Engineer: The target is a bacterial glyoxalase-like domain-containing protein: MKLNLLVIRTQEPELLKAQHELLGMNFEYHKHEKGPYHYACETNGFVFEIYPLTKSMTVADASLRLGFDVRNLPQTIEILKETNWKILSDIQKTPWGQTAVIQDLDGRKVELKDKIL

The starting binder is a nanobody, numbered sequentially along its chain: EVQLVESGGGVVQPGGSLRLSCAASGSISSKSVMAWYRQAPGKQRELVALITQKGGTLSADSVKGRFTISRVNAKDTVYLQMNSLRPEDTALYYCYMILFSKSSFSIYWGQGTLVTVSS

Predicted structure:
């Protein structure tokens, strides 16, 4: 069993997509059958999707915490400081490597981990 | 509001070079991230390269080493120097800007300039 899909929902799909494009993600705009149009980014069989809120939702769920590996964490953080990403924790050494924590427009925390390839 | 006007597209042979320009017109009083996107026939629009107000850059892996983004803030202009062009670089190229304010941001798109790479 492996995780192959993650869907997050937002009142601002275009703006949240733009935030993730600043991380280097590429999105397709499409829909499945009778579902709403949404943005999808696929890498190695894993699909990350940005959907609009459902009719019953009044706010986005900010409780989800995401994690991404990035090739050059120092460069990435310096770029993100000039954007609408909030830097909650600048680069820190941990037993698991160098990490930083950023926050999206909905308040979700995103952990970035330096990954040398 | 803000309008983005691209120029410099055209037809070029494989291995050739082009320089795209995009000038922002209108009122700009906030910091910005500027970028180039492209859309090839039958494909979705994709980010090619971006540049921050202070000159930090990020490029798609498919163009690294061949394309260079730059900006001249005094002219509100961004450039894309495209070298070693390949047929797969054929696309409509769009200028893009995120303009940041105190509590918000706005996104602007240009109309696009066509680049055709063919023999």
């Amino acid at each position: 069993m492996k995780l192959n899909l993650l869907v997050i929902r937002t009142q601002e799909p275009e703006l949240l997509k733009a935030q993730h494009e600043l991380l280097g993600m590429n999105f397709e705009y499409h829909k499945h059958e009778k579902g709403p149009y949404h943005y999808a980014c696929e890498t190695n069989g894993f699909v990350f999707e940005i959907y609009p809120l459902t009719k019953s939702m009044t706010v986005a769920d900010a409780s989800l915490r995401l994690g991404f590996d990035v090739r050059n964490l120092p460069q990435t953080i310096e770029i993100l400081k000039e954007t609408n990403w909030k830097i909650l924790s600048d680069i820190q050494k941990t037993p698991w490597g160098q990490t930083a924590v950023i926050q999206d427009l909905d308040g979700r925390k995103v952990e970035l981990k330096d990954k040398i390839l | 509001e803000v309008q983005l006007v691209e120029s410099g597209g055209g037809v070029v042979q494989p291995g050739g070079s082009l320089r795209l320009s995009c000038a922002a017109s209108g009122s700009i009083s906030s910091k910005s991230v500027m970028a180039w996107y492209r859309q090839a026939p039958g494909k979705q629009r994709e980010l090619v390269a971006l540049i921050t107000q202070k000159g930090g850059t990020l490029s798609a892996d498919s163009v690294k080493g061949r394309f260079t983004i730059s900006r001249v803030n005094a002219k509100d202009t961004v450039y894309l120097q495209m070298n070693s062009l390949r047929p797969e670089d054929t696309a409509l190229y769009y200028c893009y800007m995120i303009l940041f304010s105190k509590s918000s941001f706005s996104i602007y798109w240009g109309q696009g300039t066509l680049v055709t790479v063919s023999s």

Where do they meet?

Analyst: Mainly on two helical stretches of the target, Glu14 to Leu23 and Gln75 to Glu82, and the loops beside them. The binder's CDR2 hydrogen-bonds to target Glu82, while CDR3 lays hydrophobic side chains against Leu15, Leu22, Thr83 and Asn84. The framework reaches target Glu21, Glu28 and Arg71. All structures and outcomes here are computed predictions, untested by experiment.

Engineer: What happens with binder Leu58 to Thr in CDR2 and Phe100 to Thr in CDR3?

Analyst: The modelled interface deteriorates sharply. Phe100 rests on target Thr83 and Asn84, whereas Leu58 only grazes Leu22, Gly24 and Ile79. The mutant cannot be placed reliably, so losing the ring is only a possible cause.

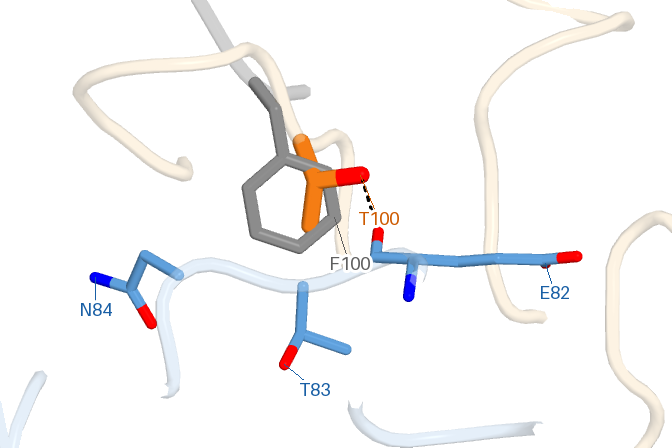
Phe100 to Thr, with the old side chain gray, the new one orange, and target Glu82, Thr83 and Asn84 blue. Only one of the repeated predictions is pictured each time, with dashes for its possible hydrogen bonds; the text follows the consensus of the predictions, so the two can differ.

Engineer: And Leu58 to Ile alone?

Analyst: The modelled interaction is essentially unchanged. Ile settles against target Ile79, apparently adding too little to matter. The starting design remains the running best.

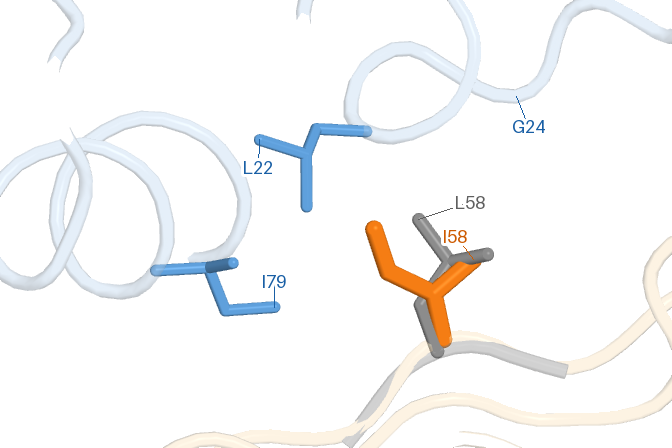
Leu58 to Ile beside target Leu22, Gly24 and Ile79.

Engineer: What about Lys54 to Arg in CDR2 with Ile107 to Leu in CDR3?

Analyst: The modelled interface improves, and both mutations carry forward. Arg54 keeps the backbone hydrogen bond and packing with target Glu82 and adds a salt bridge, although binder Lys31 loses its contact there. Ile107 meets only target Leu15, while Leu, branching farther from the backbone, also reaches Glu14 and Ala18. Either mutation could be responsible.

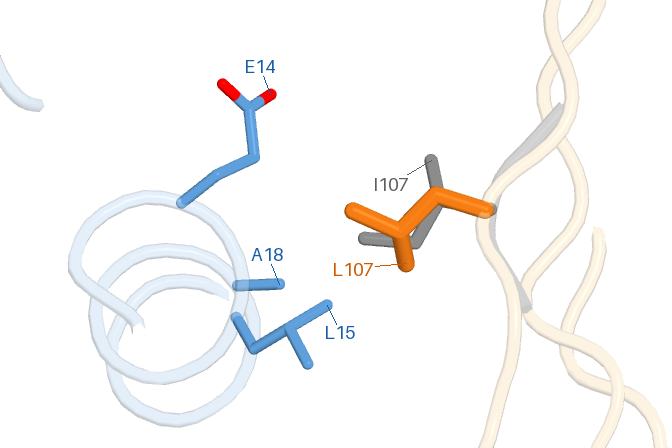
Ile107 to Leu beside target Glu14, Leu15 and Ala18.

Engineer: How do Phe100 to Gly and Leu107 to Phe fare?

Analyst: The modelled interaction gets much weaker, with no dependable pose. Gly removes the ring lying on target Thr83 and Asn84, and Phe may crowd the helix around Leu15, but this step cannot separate those effects.

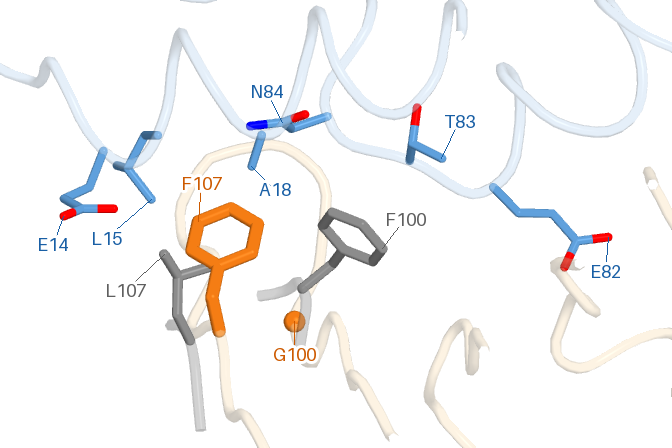
Leu107 to Phe and Phe100 to Gly, with target Leu15, Ala18, Thr83 and Asn84.

Engineer: What comes of Gly56 to Val and Leu58 to Arg, both in CDR2?

Analyst: The modelled interface improves greatly, making this the running best. Gly56 hardly reaches target Ile79, whereas Val sits against both Glu78 and Ile79. Arg58 replaces a glancing contact with packing on Ile79 and hydrogen bonds to the target backbone at Glu21 and Leu22. Its long stem and hydrogen-donating tip plausibly suit that double role. Binder Leu50 also gains contact with Ile79. Neither mutation can claim the gain alone.

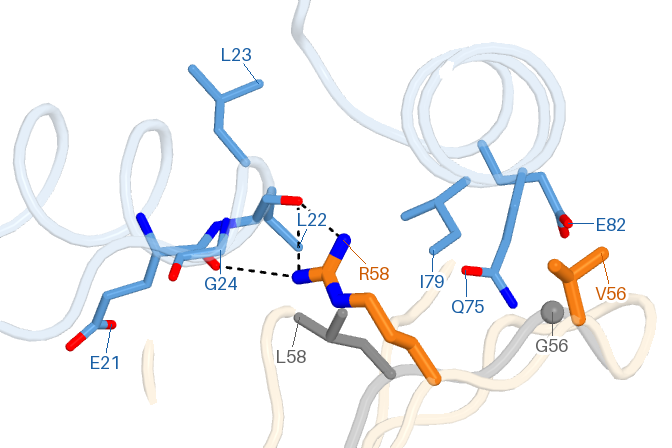
Leu58 to Arg and Gly56 to Val, with target Glu21, Leu22 and Ile79.

Engineer: Suppose we take Arg54 to Ala and Arg58 to Met?

Analyst: That pair weakens the modelled interaction. Ala54 keeps the backbone hydrogen bond to target Glu82 but loses the packing; the earlier salt bridge is already absent from the running best. Met58 still lies on target Ile79 but cannot donate Arg's hydrogen bonds. Both losses may contribute.

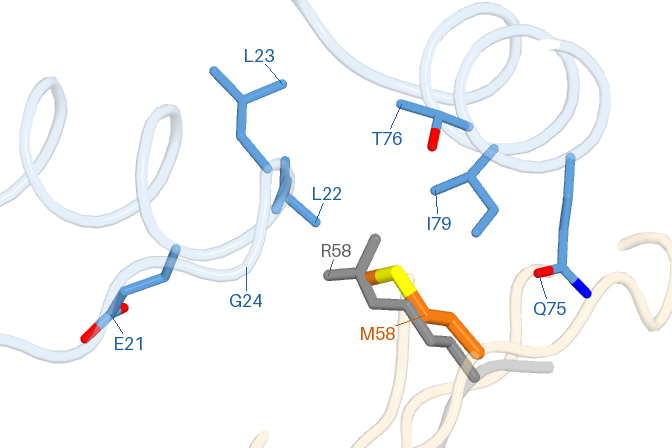
Arg58 to Met near target Glu21, Leu22 and Ile79.

Engineer: And Arg58 to Asn by itself?

Analyst: The modelled interface deteriorates. Asn touches target Gln75 and Ile79, but the bonds to the Glu21 and Leu22 backbone disappear. This step isolates position 58 and suggests that a polar side chain needs sufficient reach.

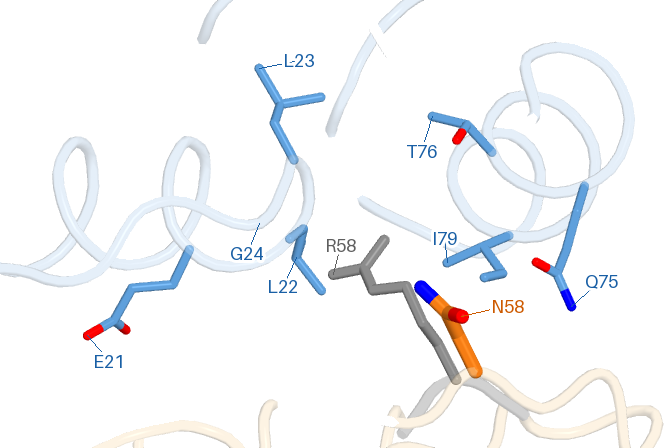
Arg58 to Asn near target Glu21, Leu22, Gln75 and Ile79.

Engineer: What do Thr52 to Phe and Arg58 to Pro do in CDR2?

Analyst: They leave the modelled interaction far weaker, and no trustworthy arrangement emerges. Thr52 fits against target Ile79 and Glu82 and hydrogen-bonds to the latter. Phe may be too bulky there, while Pro gives up Arg's bonding tip and could distort the binder's backbone.

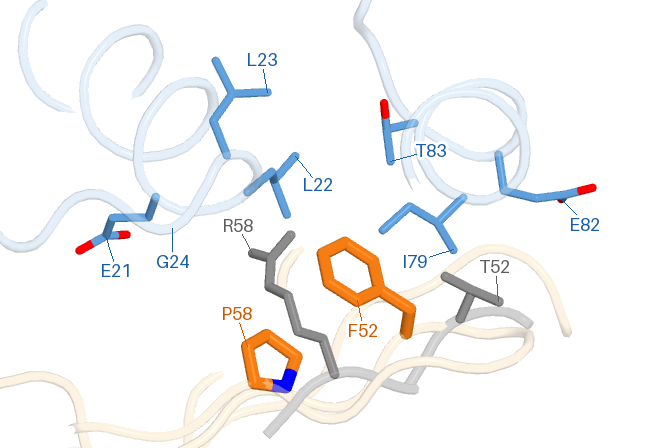
Thr52 to Phe and Arg58 to Pro, with target Glu21, Leu22, Ile79 and Glu82.

Engineer: How about Val33 to Phe in CDR1 with Thr52 to Leu?

Analyst: The modelled interface deteriorates severely. Val33 just brushes target Leu22, Glu82 and Thr83, but that need not mean there is room for a ring. Leu52 also lacks Thr's hydroxyl. With the pose uncertain, both explanations are tentative.

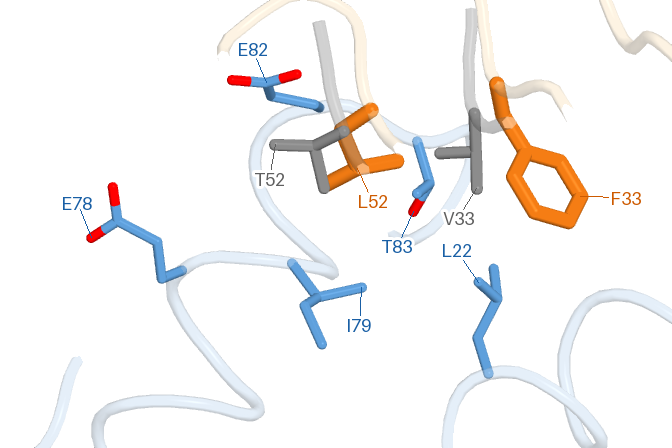
Thr52 to Leu and Val33 to Phe, with target Leu22, Ile79, Glu82 and Thr83.

Engineer: What does Leu107 to Asp do?

Analyst: The modelled interaction becomes much weaker. Leu covers target Glu14, Leu15 and Ala18, while Asp holds no lasting contact. A carboxylate probably suits this largely nonpolar patch poorly, especially beside Glu14. Binder Phe105 also gains target Ala18 and loses target Leu105.

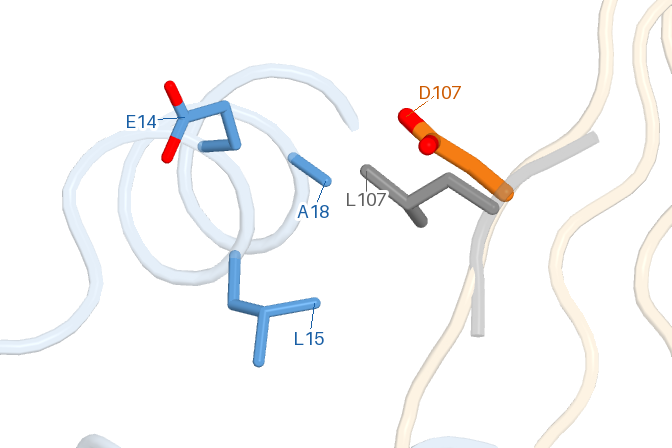
Leu107 to Asp beside target Glu14, Leu15 and Ala18.

Engineer: And Thr52 to Val, together with Ser104 to Ile in CDR3?

Analyst: Here the modelled interface deteriorates. Val, similar in shape to Thr, preserves the packing on target Ile79 and Glu82 but loses the hydrogen bond. Ser104 skims target Leu15, and Ile finds no stable partner. The missing hydroxyl at 52 is a likely cause, though not an isolated one.

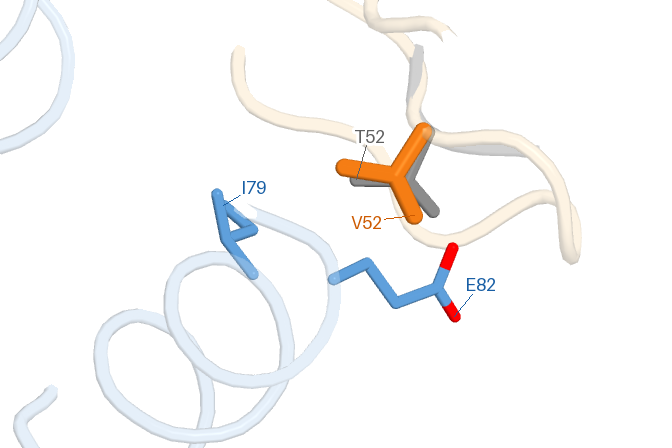
Thr52 to Val beside target Ile79 and Glu82.

Engineer: What follows from Arg58 to Lys and Phe100 to Asp?

Analyst: A far weaker modelled interaction. Lys retains the charge and the contact with target Ile79, but not the hydrogen bonds to the backbone. Asp100 loses hold of target Thr83 and Asn84, so both positions give something up.

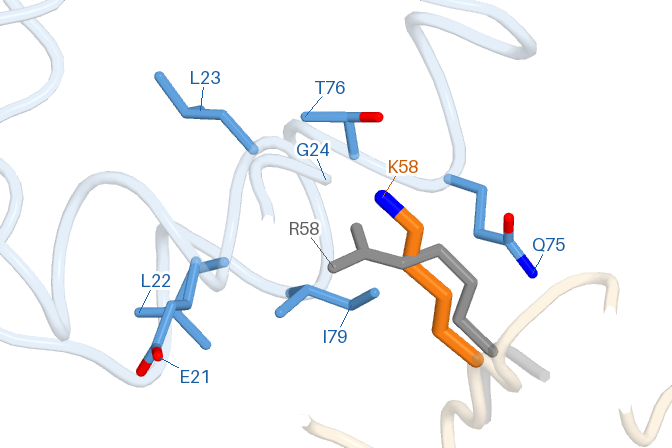
Arg58 to Lys near target Glu21, Leu22 and Ile79.

Engineer: What about Phe105 to Met in CDR3?

Analyst: The modelled interface improves, and Met joins the running best. Phe touches target Leu15, Gln19, Asn84 and Leu105, while Met keeps only Leu15. The contacts don't explain the gain, though a flexible side chain might fit with less strain.

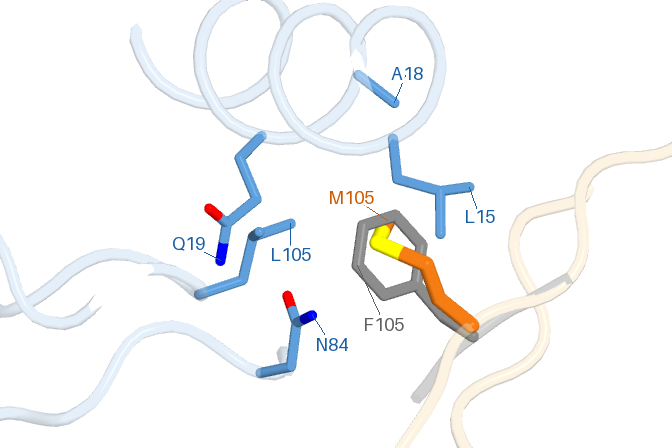
Phe105 to Met among target Leu15, Ala18, Gln19, Asn84 and Leu105.

Engineer: How do Tyr96 to Trp and Phe100 to Tyr, both in CDR3, turn out?

Analyst: The modelled interaction weakens greatly. Tyr100 still lies on target Thr83 and Asn84, and position 96 stays marginal near Ala18. Elsewhere, binder Ile98 loses target Leu22 and binder Leu107 loses Ala18, although other contacts form. The larger side chains may displace CDR3, but either could be at fault.

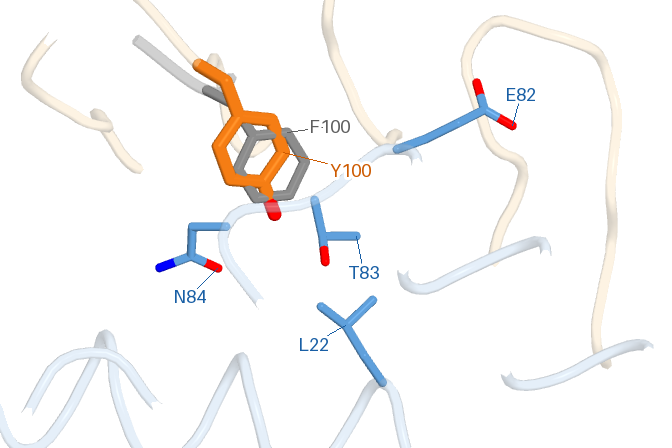
Phe100 to Tyr near target Leu22, Glu82, Thr83 and Asn84.

Engineer: And Phe100 to Ile alone?

Analyst: With that mutation the modelled interface deteriorates. Ile keeps target Thr83 but loses Asn84, which binder Met105 now touches. A flat ring seems to span this loop better than a short, branched side chain.

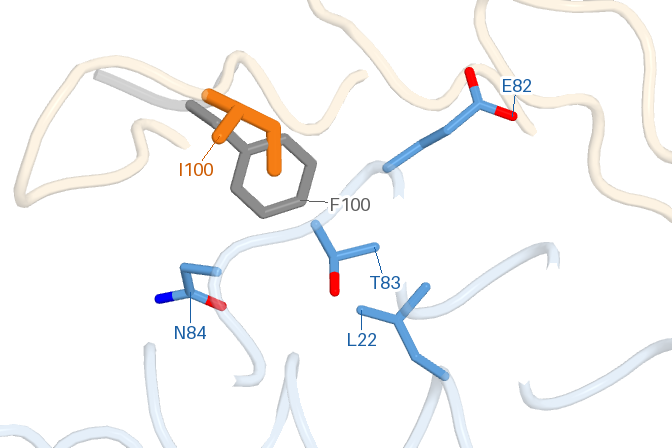
Phe100 to Ile near target Leu22, Glu82, Thr83 and Asn84.

Engineer: What happens with Gln53 to Glu in CDR2 and Phe100 to Leu?

Analyst: The modelled interaction gets weaker. Glu53 keeps the backbone hydrogen bond to target Glu82, and Leu100 still meets Thr83 and Asn84, so the contacts offer no clear reason. Repulsion between the glutamates or a poorer fit without the ring could contribute.

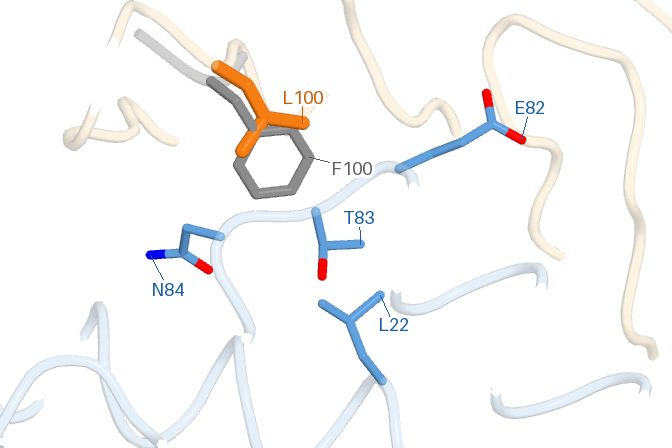
Phe100 to Leu near target Leu22, Glu82, Thr83 and Asn84.

Engineer: Which design is best overall?

Analyst: The one combining Lys54 to Arg, Gly56 to Val, Leu58 to Arg, Phe105 to Met and Ile107 to Leu. Its interface is confidently predicted, and its modelled interaction is far stronger than at the start: EVQLVESGGGVVQPGGSLRLSCAASGSISSKSVMAWYRQAPGKQRELVALITQRGVTRSADSVKGRFTISRVNAKDTVYLQMNSLRPEDTALYYCYMILFSKSSMSLYWGQGTLVTVSS

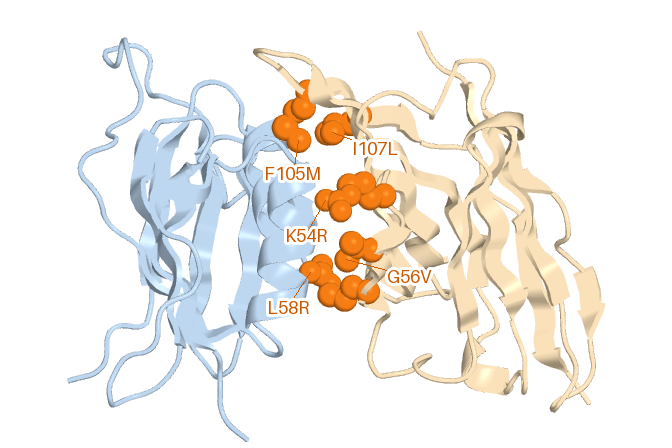
The whole final complex, with the target pale blue, the binder pale orange and the side chains that differ from the start as orange spheres.

Engineer: So what does this target want from a binder?

Analyst: In CDR2, the predictions favor a small hydroxyl-bearing Thr52 and the backbone at 53 and 54 bonding to target Glu82, with Leu50 and Val56 against target Ile79. Arg54 and Val56 arrive only in paired mutations, so their own value is less certain. At 58 the predictions favor Arg, which reaches the target backbone at Glu21 and Leu22 where Asn, Met and Lys do not.

In CDR3 they favor well-fitted hydrophobic side chains: Ile98 on target Leu22, Phe100 across Thr83 and Asn84, and Met105 and Leu107 around Leu15. They argue against Asp at 107, against replacing Phe100 and, from paired mutations only, against bulky or purely nonpolar residues at 52.